# Substitutions in a nanobody against a YjgF family protein

The target is a YjgF family protein, annotated as a translation initiation inhibitor. The binding site spans two helices and their neighbouring loops.

Target sequence: MTTISTDKAPSAIGPYVQGKVVGNLLFMSGQVPLCPETGEVVGETIEEQTEQVLKNIAAILEAAGTDFDHVVKTTCFLKDMNDFATFNDVYATAFKVDFPARSAVEVARLPRDVKVEIEVIAEIV

Starting nanobody (VHH): QLQLVESGGGLVQAGGSMRLSCAASRQIITYIMGWHRQAPGKQRELVAKIGVTTIDYADSVKGRFTISRDNTKNTVYLQMNSLKVEDTAVYYCAAGEFHDGESYWGQGTQVTVSS

Predicted structure:
Amino acid sequence: MTTISTDKAPSAIGPYVQGKVVGNLLFMSGQVPLCPETGEVVGETIEEQTEQVLKNIAAILEAAGTDFDHVVKTTCFLKDMNDFATFNDVYATAFKVDFPARSAVEVARLPRDVKVEIEVIAEIV
Amino acid sequence: QLQLVESGGGLVQAGGSMRLSCAASRQIITYIMGWHRQAPGKQRELVAKIGVTTIDYADSVKGRFTISRDNTKNTVYLQMNSLKVEDTAVYYCAAGEFHDGESYWGQGTQVTVSS
């Protein structure tokens, strides 16, 4: 098993890693809209926060040697399902060829009271 | 890179209609596509945008303009009805994605509404 780490995504500040590789699969920790450099929440809107989450995911994918087109599953946690349509517009811009399998759910609360968290499983080719 | 080319602008009388087209060099299905305009001496402003789920319009054009897209032709349209002199501007097609802070932009097409 290989641990993935990059300073271009928010640091792991607890008992977790940014990503774990088993075989050719990357299992990524759920990403929240934190600035990699400061650890502070970026943006107030679902649009801004989803953008930052996708940037954080992109950084970890790059560190693992893969990309969004090799993402096979996302799990999307939303604070408020009324944000889904706008979240979905921004989310879609990450994928250029095909969409991954997806779960999307509303949750009672997210870390740092953010509006969105996305967990990713990707293939490394 | 994604390249965008606008067409369909020109001179039209107030109260008339015009359709702008924006041809993209590759698939646009996942982008947030939009139309912006810039009148002489004014800041560029959002007119309409279309994502996979939502469509949004500036208040000044609601009910008069319709954005649409044909993903099989990689083309975005702006149907402009009930045109007013204040709609005179250069209209730009834009595409947005999360990765860069910058959108992709076309060169623009002039729309002139005469009274």

Residues are numbered sequentially along each chain, without an antibody scheme. All structures and binding outcomes are computed, and none is measured. Every substitution is in the nanobody, and each variant is built on and compared with the running best, initially the starting design.

## Gly96Tyr

Gly96 in CDR3 only grazes target Thr93. With tyrosine here, the variant is expected to be a stronger binder and becomes the running best. Tyr96 rests against target Thr93 and hydrogen-bonds to Glu51, probably bridging a gap that glycine leaves open.

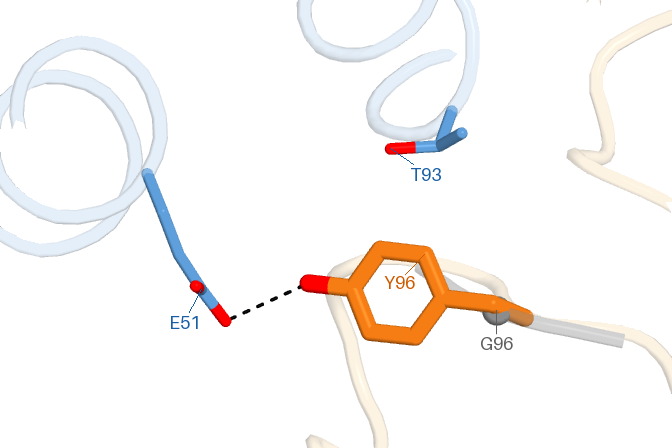
Gly96Tyr beside target Glu51 and Thr93, with the old residue gray, the new one orange and the target blue. In every panel, a dashed line is a polar contact in that particular model; the text counts only contacts that most of the models share.

## Tyr31Arg and Thr54Tyr

Tyr31 in CDR1 scarcely meets target Thr93, while Thr54 in CDR2 contacts target Ala85 and hydrogen-bonds to Asp89 through both side chain and backbone. A far weaker binder is expected, and the pair is dropped. No reliable complex emerges, so the cause is uncertain, although tyrosine may be too bulky for position 54.

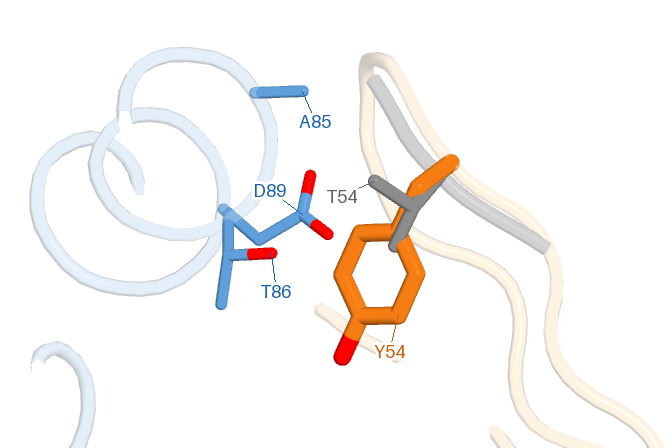
Thr54Tyr, laid onto the earlier pose, with target Ala85, Thr86 and Asp89.

## Phe98Tyr

Phe98 in CDR3 occupies a largely hydrophobic target patch around Leu54, Lys55, Ala58, Phe68 and Ala94. Predicted binding is about the same, so phenylalanine stays. Tyr98 keeps much of this packing, though not that on target Glu51, Ala58 or Thr93, suggesting that the hydroxyl is tolerated without benefit.

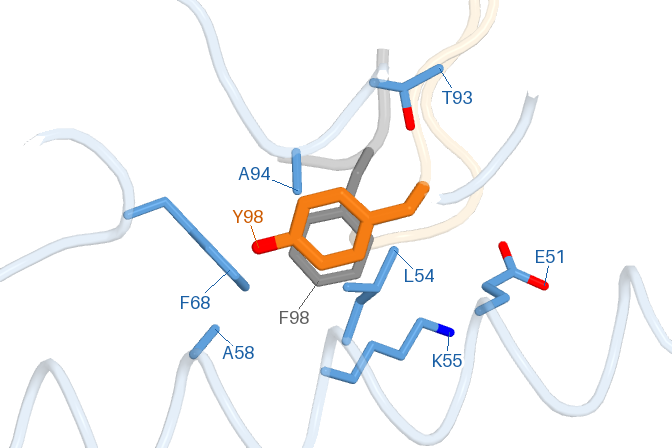
Phe98Tyr among target Leu54, Lys55, Ala58, Phe68 and Ala94.

## Thr30Ser and Glu97Lys

Thr30 in CDR1 hydrogen-bonds to the target backbone at Thr93 and Phe95 and lies against Phe95 and Phe99. Glu97 in CDR3 only brushes target Thr93 and Lys96. This variant is expected to be a far stronger binder, and both substitutions are carried forward.

Ser30 adds a hydrogen bond to the backbone of target Lys96, and Lys97 bonds to that of Thr93 and Phe95. Lysine can donate to carbonyls where glutamate cannot, and serine may fit the loop more easily, but their effects are not separated.

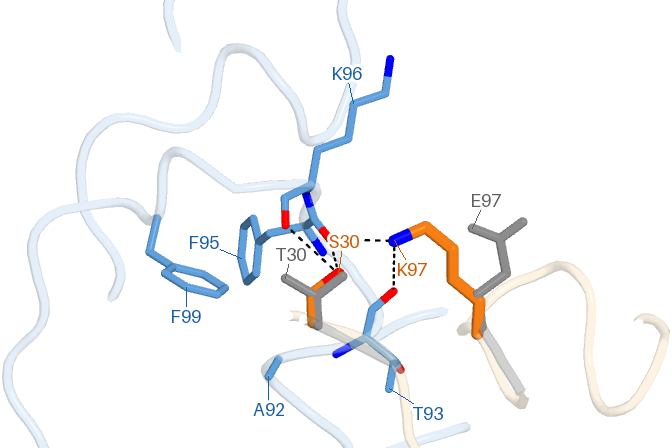
Thr30Ser and Glu97Lys near target Thr93, Phe95, Lys96 and Phe99.

## Thr54Tyr and Phe98Gly

Thr54 holds target Asp89, and Phe98 fills the hydrophobic patch. Replacing both is expected to give a much weaker binder, so the running best stands. The variant cannot be placed with confidence. Losing the aromatic ring and disturbing the CDR2 hydrogen bonds are both plausible causes.

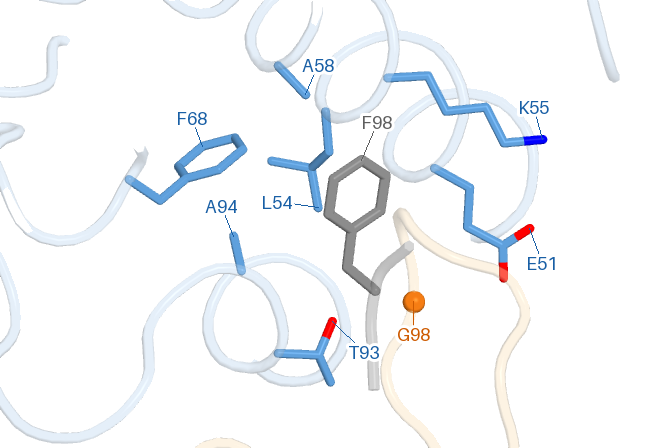
Phe98Gly with target Leu54, Lys55, Ala58, Phe68 and Ala94.

## Phe98Tyr and His99Phe

Phe98 sits in the patch, while its CDR3 neighbour His99 has no consistent target contact. The prediction is a far weaker binder, and neither change is kept. The nanobody's Phe99 takes over the patch, and Tyr98 moves to target Val90. Because Phe98Tyr alone is neutral in an earlier background, the added phenylalanine may be pulling the loop out of register.

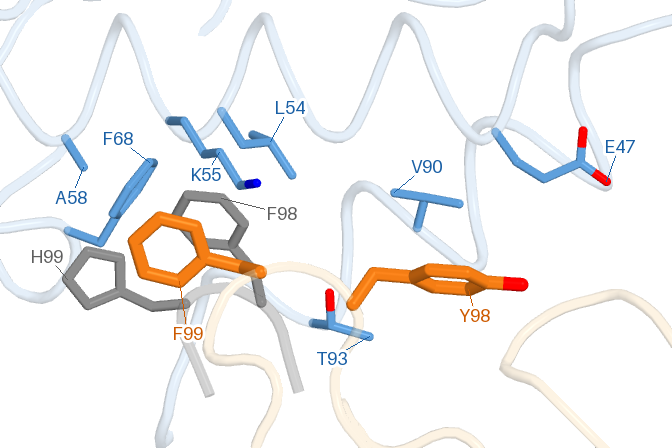
Phe98Tyr and His99Phe with target Leu54, Phe68, Val90 and Thr93.

## Thr53Ser and Lys97Arg

Thr53 in CDR2 touches target Ala85 and hydrogen-bonds to Asn88 and Asp89, while Lys97 bonds to the target backbone. The variant is expected to be a stronger binder and becomes the running best.

Ser53 preserves threonine's contacts. Arg97 gives up lysine's hydrogen bonds and lies along target Thr93 and Lys96. The unchanged His99 now bonds to target Asp69 and the Thr93 backbone, so the gain may come from CDR3 settling differently, though neither substitution can be credited alone.

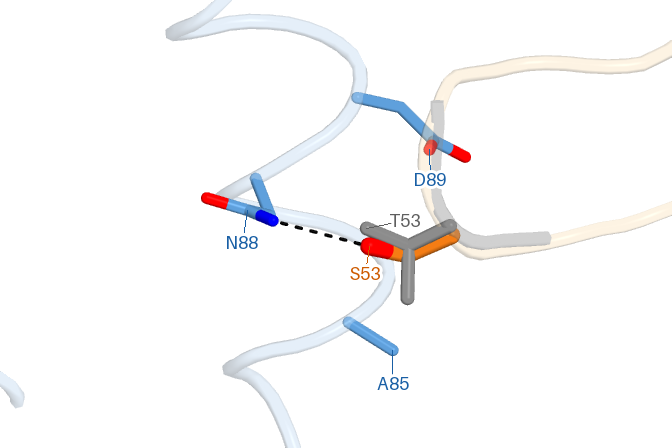
Thr53Ser beside target Ala85, Asn88 and Asp89.

## Ser30Leu

Ser30 hydrogen-bonds to the target backbone at Thr93, Phe95 and Lys96. Leucine is expected to make a weaker binder, so serine remains. Leu30 touches target Lys96, Val97 and Phe99 but makes none of those bonds, and nonpolar contact appears not to compensate.

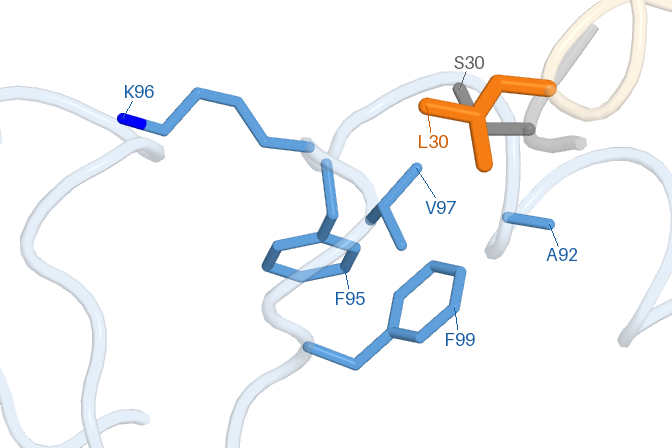
Ser30Leu against target Phe95, Lys96, Val97 and Phe99.

## His99Gln

His99 bonds to target Asp69 and Thr93 and contacts Ala94, Phe95 and Lys96. Expected binding is essentially unchanged, and histidine is retained. Gln99 reproduces all but the target Phe95 contact, probably because its amide can replace histidine as a hydrogen-bond donor.

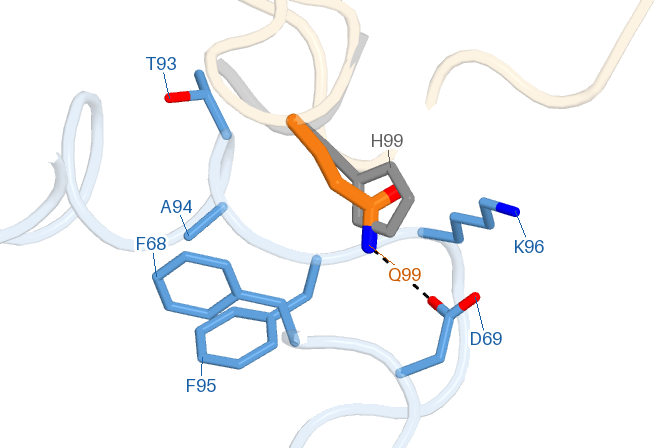
His99Gln with target Asp69, Thr93, Ala94, Phe95 and Lys96.

## Ile29Val and Val52Lys

Ile29 in CDR1 touches target Val97, and Val52 in CDR2 sits against target Asn88 and Ala92. Together the substitutions are expected to yield a far weaker binder and are discarded. Val29 keeps its contact, but Lys52 loses target Asn88, and Ser30 loses its backbone bond to target Thr93. A long, charged side chain may fit poorly against this helix, though it is not tested alone.

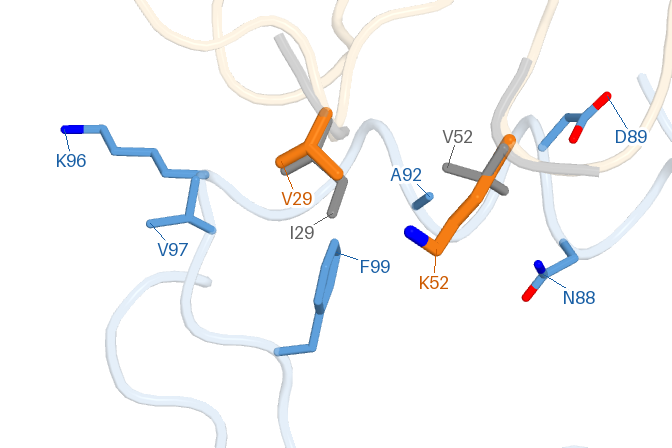
Ile29Val and Val52Lys near target Asn88, Asp89, Ala92 and Val97.

## Arg97Lys and His99Phe

Arg97 lies along target Thr93 and Lys96, and His99 bonds to target Asp69. A weaker binder is expected, leaving the running best in place. Lys97 regains its bonds to the target backbone, but the nanobody's Phe99 shifts to target Lys55 and Ala58. Losing histidine's polar contacts may explain the decline.

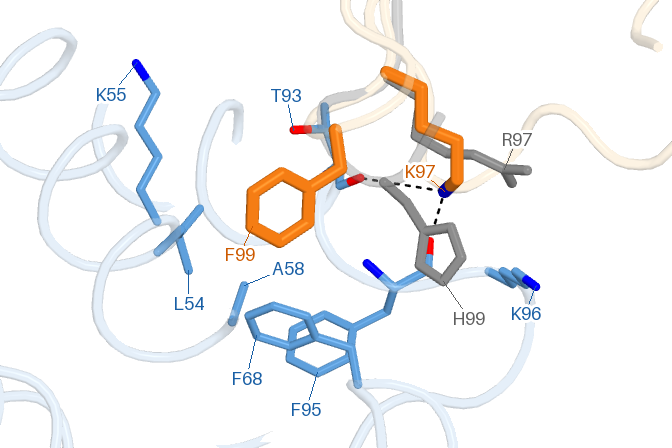
Arg97Lys and His99Phe, with the old binder laid onto the new pose, near target Lys55, Ala58, Thr93 and Phe95.

## Arg97Asn

Arg97, which contacts target Thr93 and Lys96, becomes shorter and neutral. The variant is expected to bind about equally well, and arginine stays. Asn97 still touches target Thr93, while His99 trades its bonds to target Asp69 and Thr93 for one to the Ala94 backbone. Neither the positive charge nor the Asp69 bond therefore seems essential.

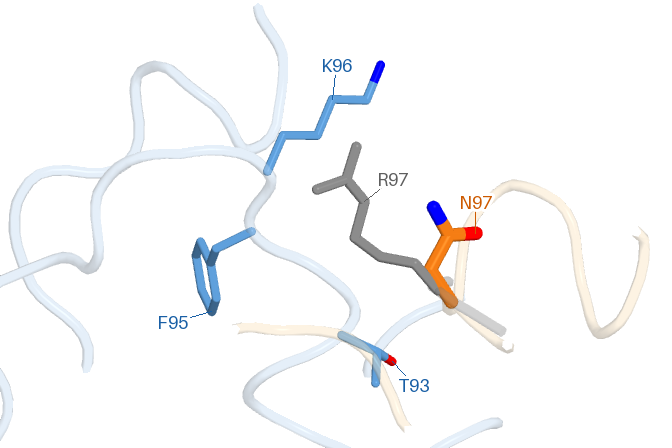
Arg97Asn beside target Thr93, Phe95 and Lys96.

## Thr54Tyr and His99Phe

Thr54 and His99 hydrogen-bond to target Asp89 and Asp69, respectively. This pair is expected to produce a much weaker binder and is set aside. Tyr54 keeps only its backbone bond to target Asp89, and the nanobody's Phe99 stays in histidine's place but cannot bond to Asp69. Losing polar partners for both aspartates is a likely cost.

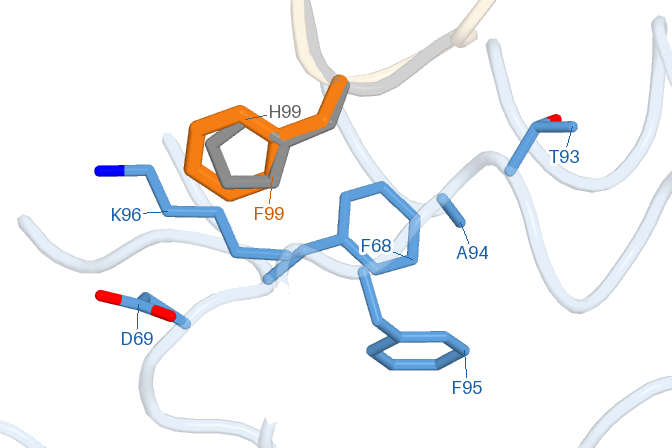
His99Phe among target Phe68, Asp69, Ala94, Phe95 and Lys96.

## Phe98Gly and His99Phe

Phe98 covers the hydrophobic patch, with His99 alongside at target Asp69. The variant is expected to be a far weaker binder and is not kept. Gly98 makes almost no contact, and the nanobody's Phe99 moves into the patch while CDR1 loses contacts with target Lys96 and Val97. Supplying the ring from the next position apparently disturbs the wider interface.

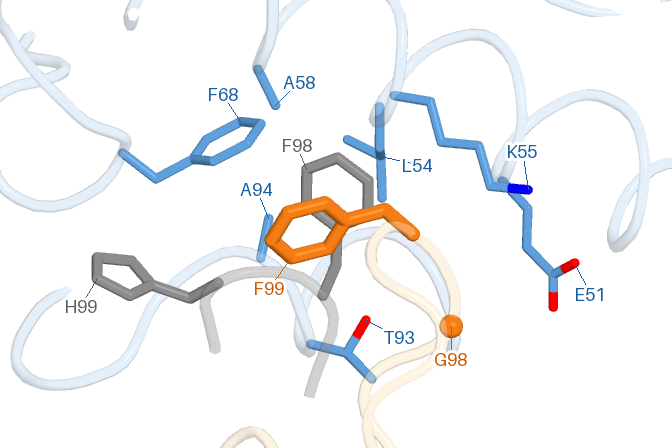
Phe98Gly and His99Phe, with the old binder laid onto the new pose, near target Leu54, Ala58 and Phe68.

## Gln27Leu and Tyr96Asn

Gln27 in CDR1 rests on target Val97, and Tyr96 bonds to target Glu51. A much weaker binder is predicted, so both residues stay. Leu27 finds no lasting contact, Ile29 also leaves target Val97, and Asn96 only skims target Thr93. Asparagine is probably too short to reach Glu51, but either substitution could contribute.

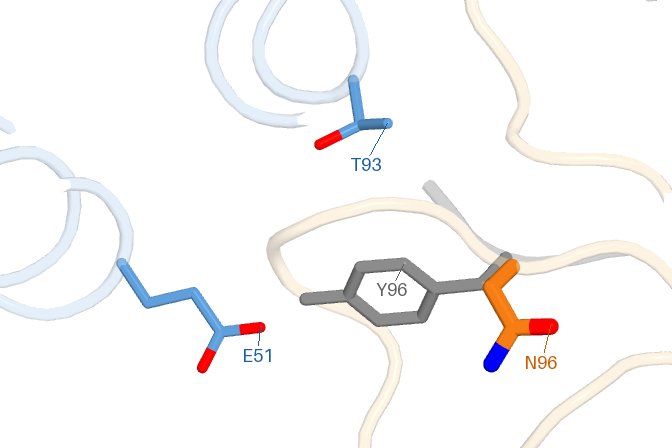
Tyr96Asn with target Glu51 and Thr93.

## Val52His and Ser53Asn

Val52 contacts target Asn88 and Ala92, while Ser53 touches target Ala85 and bonds to Asn88. The expected result is a far weaker binder, and the running best is unchanged. Both new residues keep their backbone bonds to target Asp89 but lose Asn88, and Asn53 also leaves target Ala85. Larger side chains may crowd this close approach to the helix.

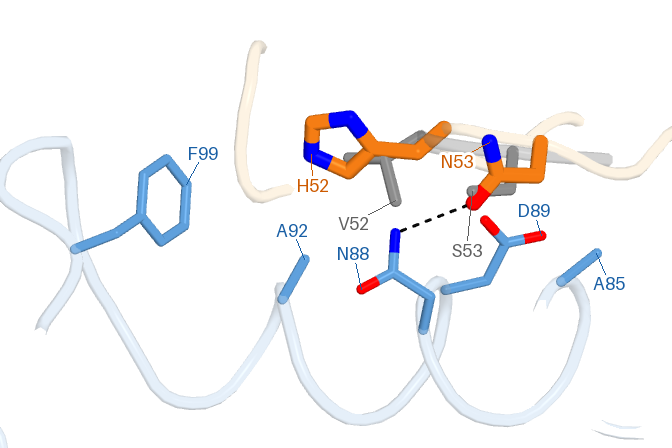
Val52His and Ser53Asn against target Ala85, Asn88, Asp89 and Ala92.

## The best design and what the target favors

The best design carries Thr30Ser, Thr53Ser, Gly96Tyr and Glu97Arg. It is expected to be a far stronger binder than the start, and its interface is predicted with confidence.

Final sequence: QLQLVESGGGLVQAGGSMRLSCAASRQIISYIMGWHRQAPGKQRELVAKIGVSTIDYADSVKGRFTISRDNTKNTVYLQMNSLKVEDTAVYYCAAYRFHDGESYWGQGTQVTVSS

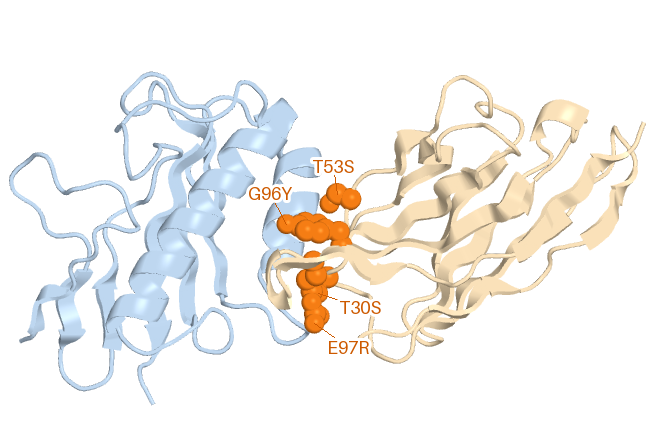
The final complex, with the target pale blue, the nanobody pale orange and side chains that differ from the start as orange spheres.

In CDR3, the predictions favor an aromatic ring at position 98 on the target patch around Leu54 and Phe68, and tyrosine at 96 reaching target Glu51. Position 97 accepts arginine or asparagine, and 99 suits a polar donor such as histidine or glutamine. In CDR1, they favor serine at 30 against the target's loop backbone, with Gln27 and Ile29 resting on target Val97. In CDR2, they favor compact residues, Val52, Ser53 and Thr54, whose backbones gather around target Asp89.

The predictions argue against leucine at 30 and, on the evidence of paired substitutions only, against bulky residues at 52 to 54, loss of the ring at 98 and phenylalanine at 99.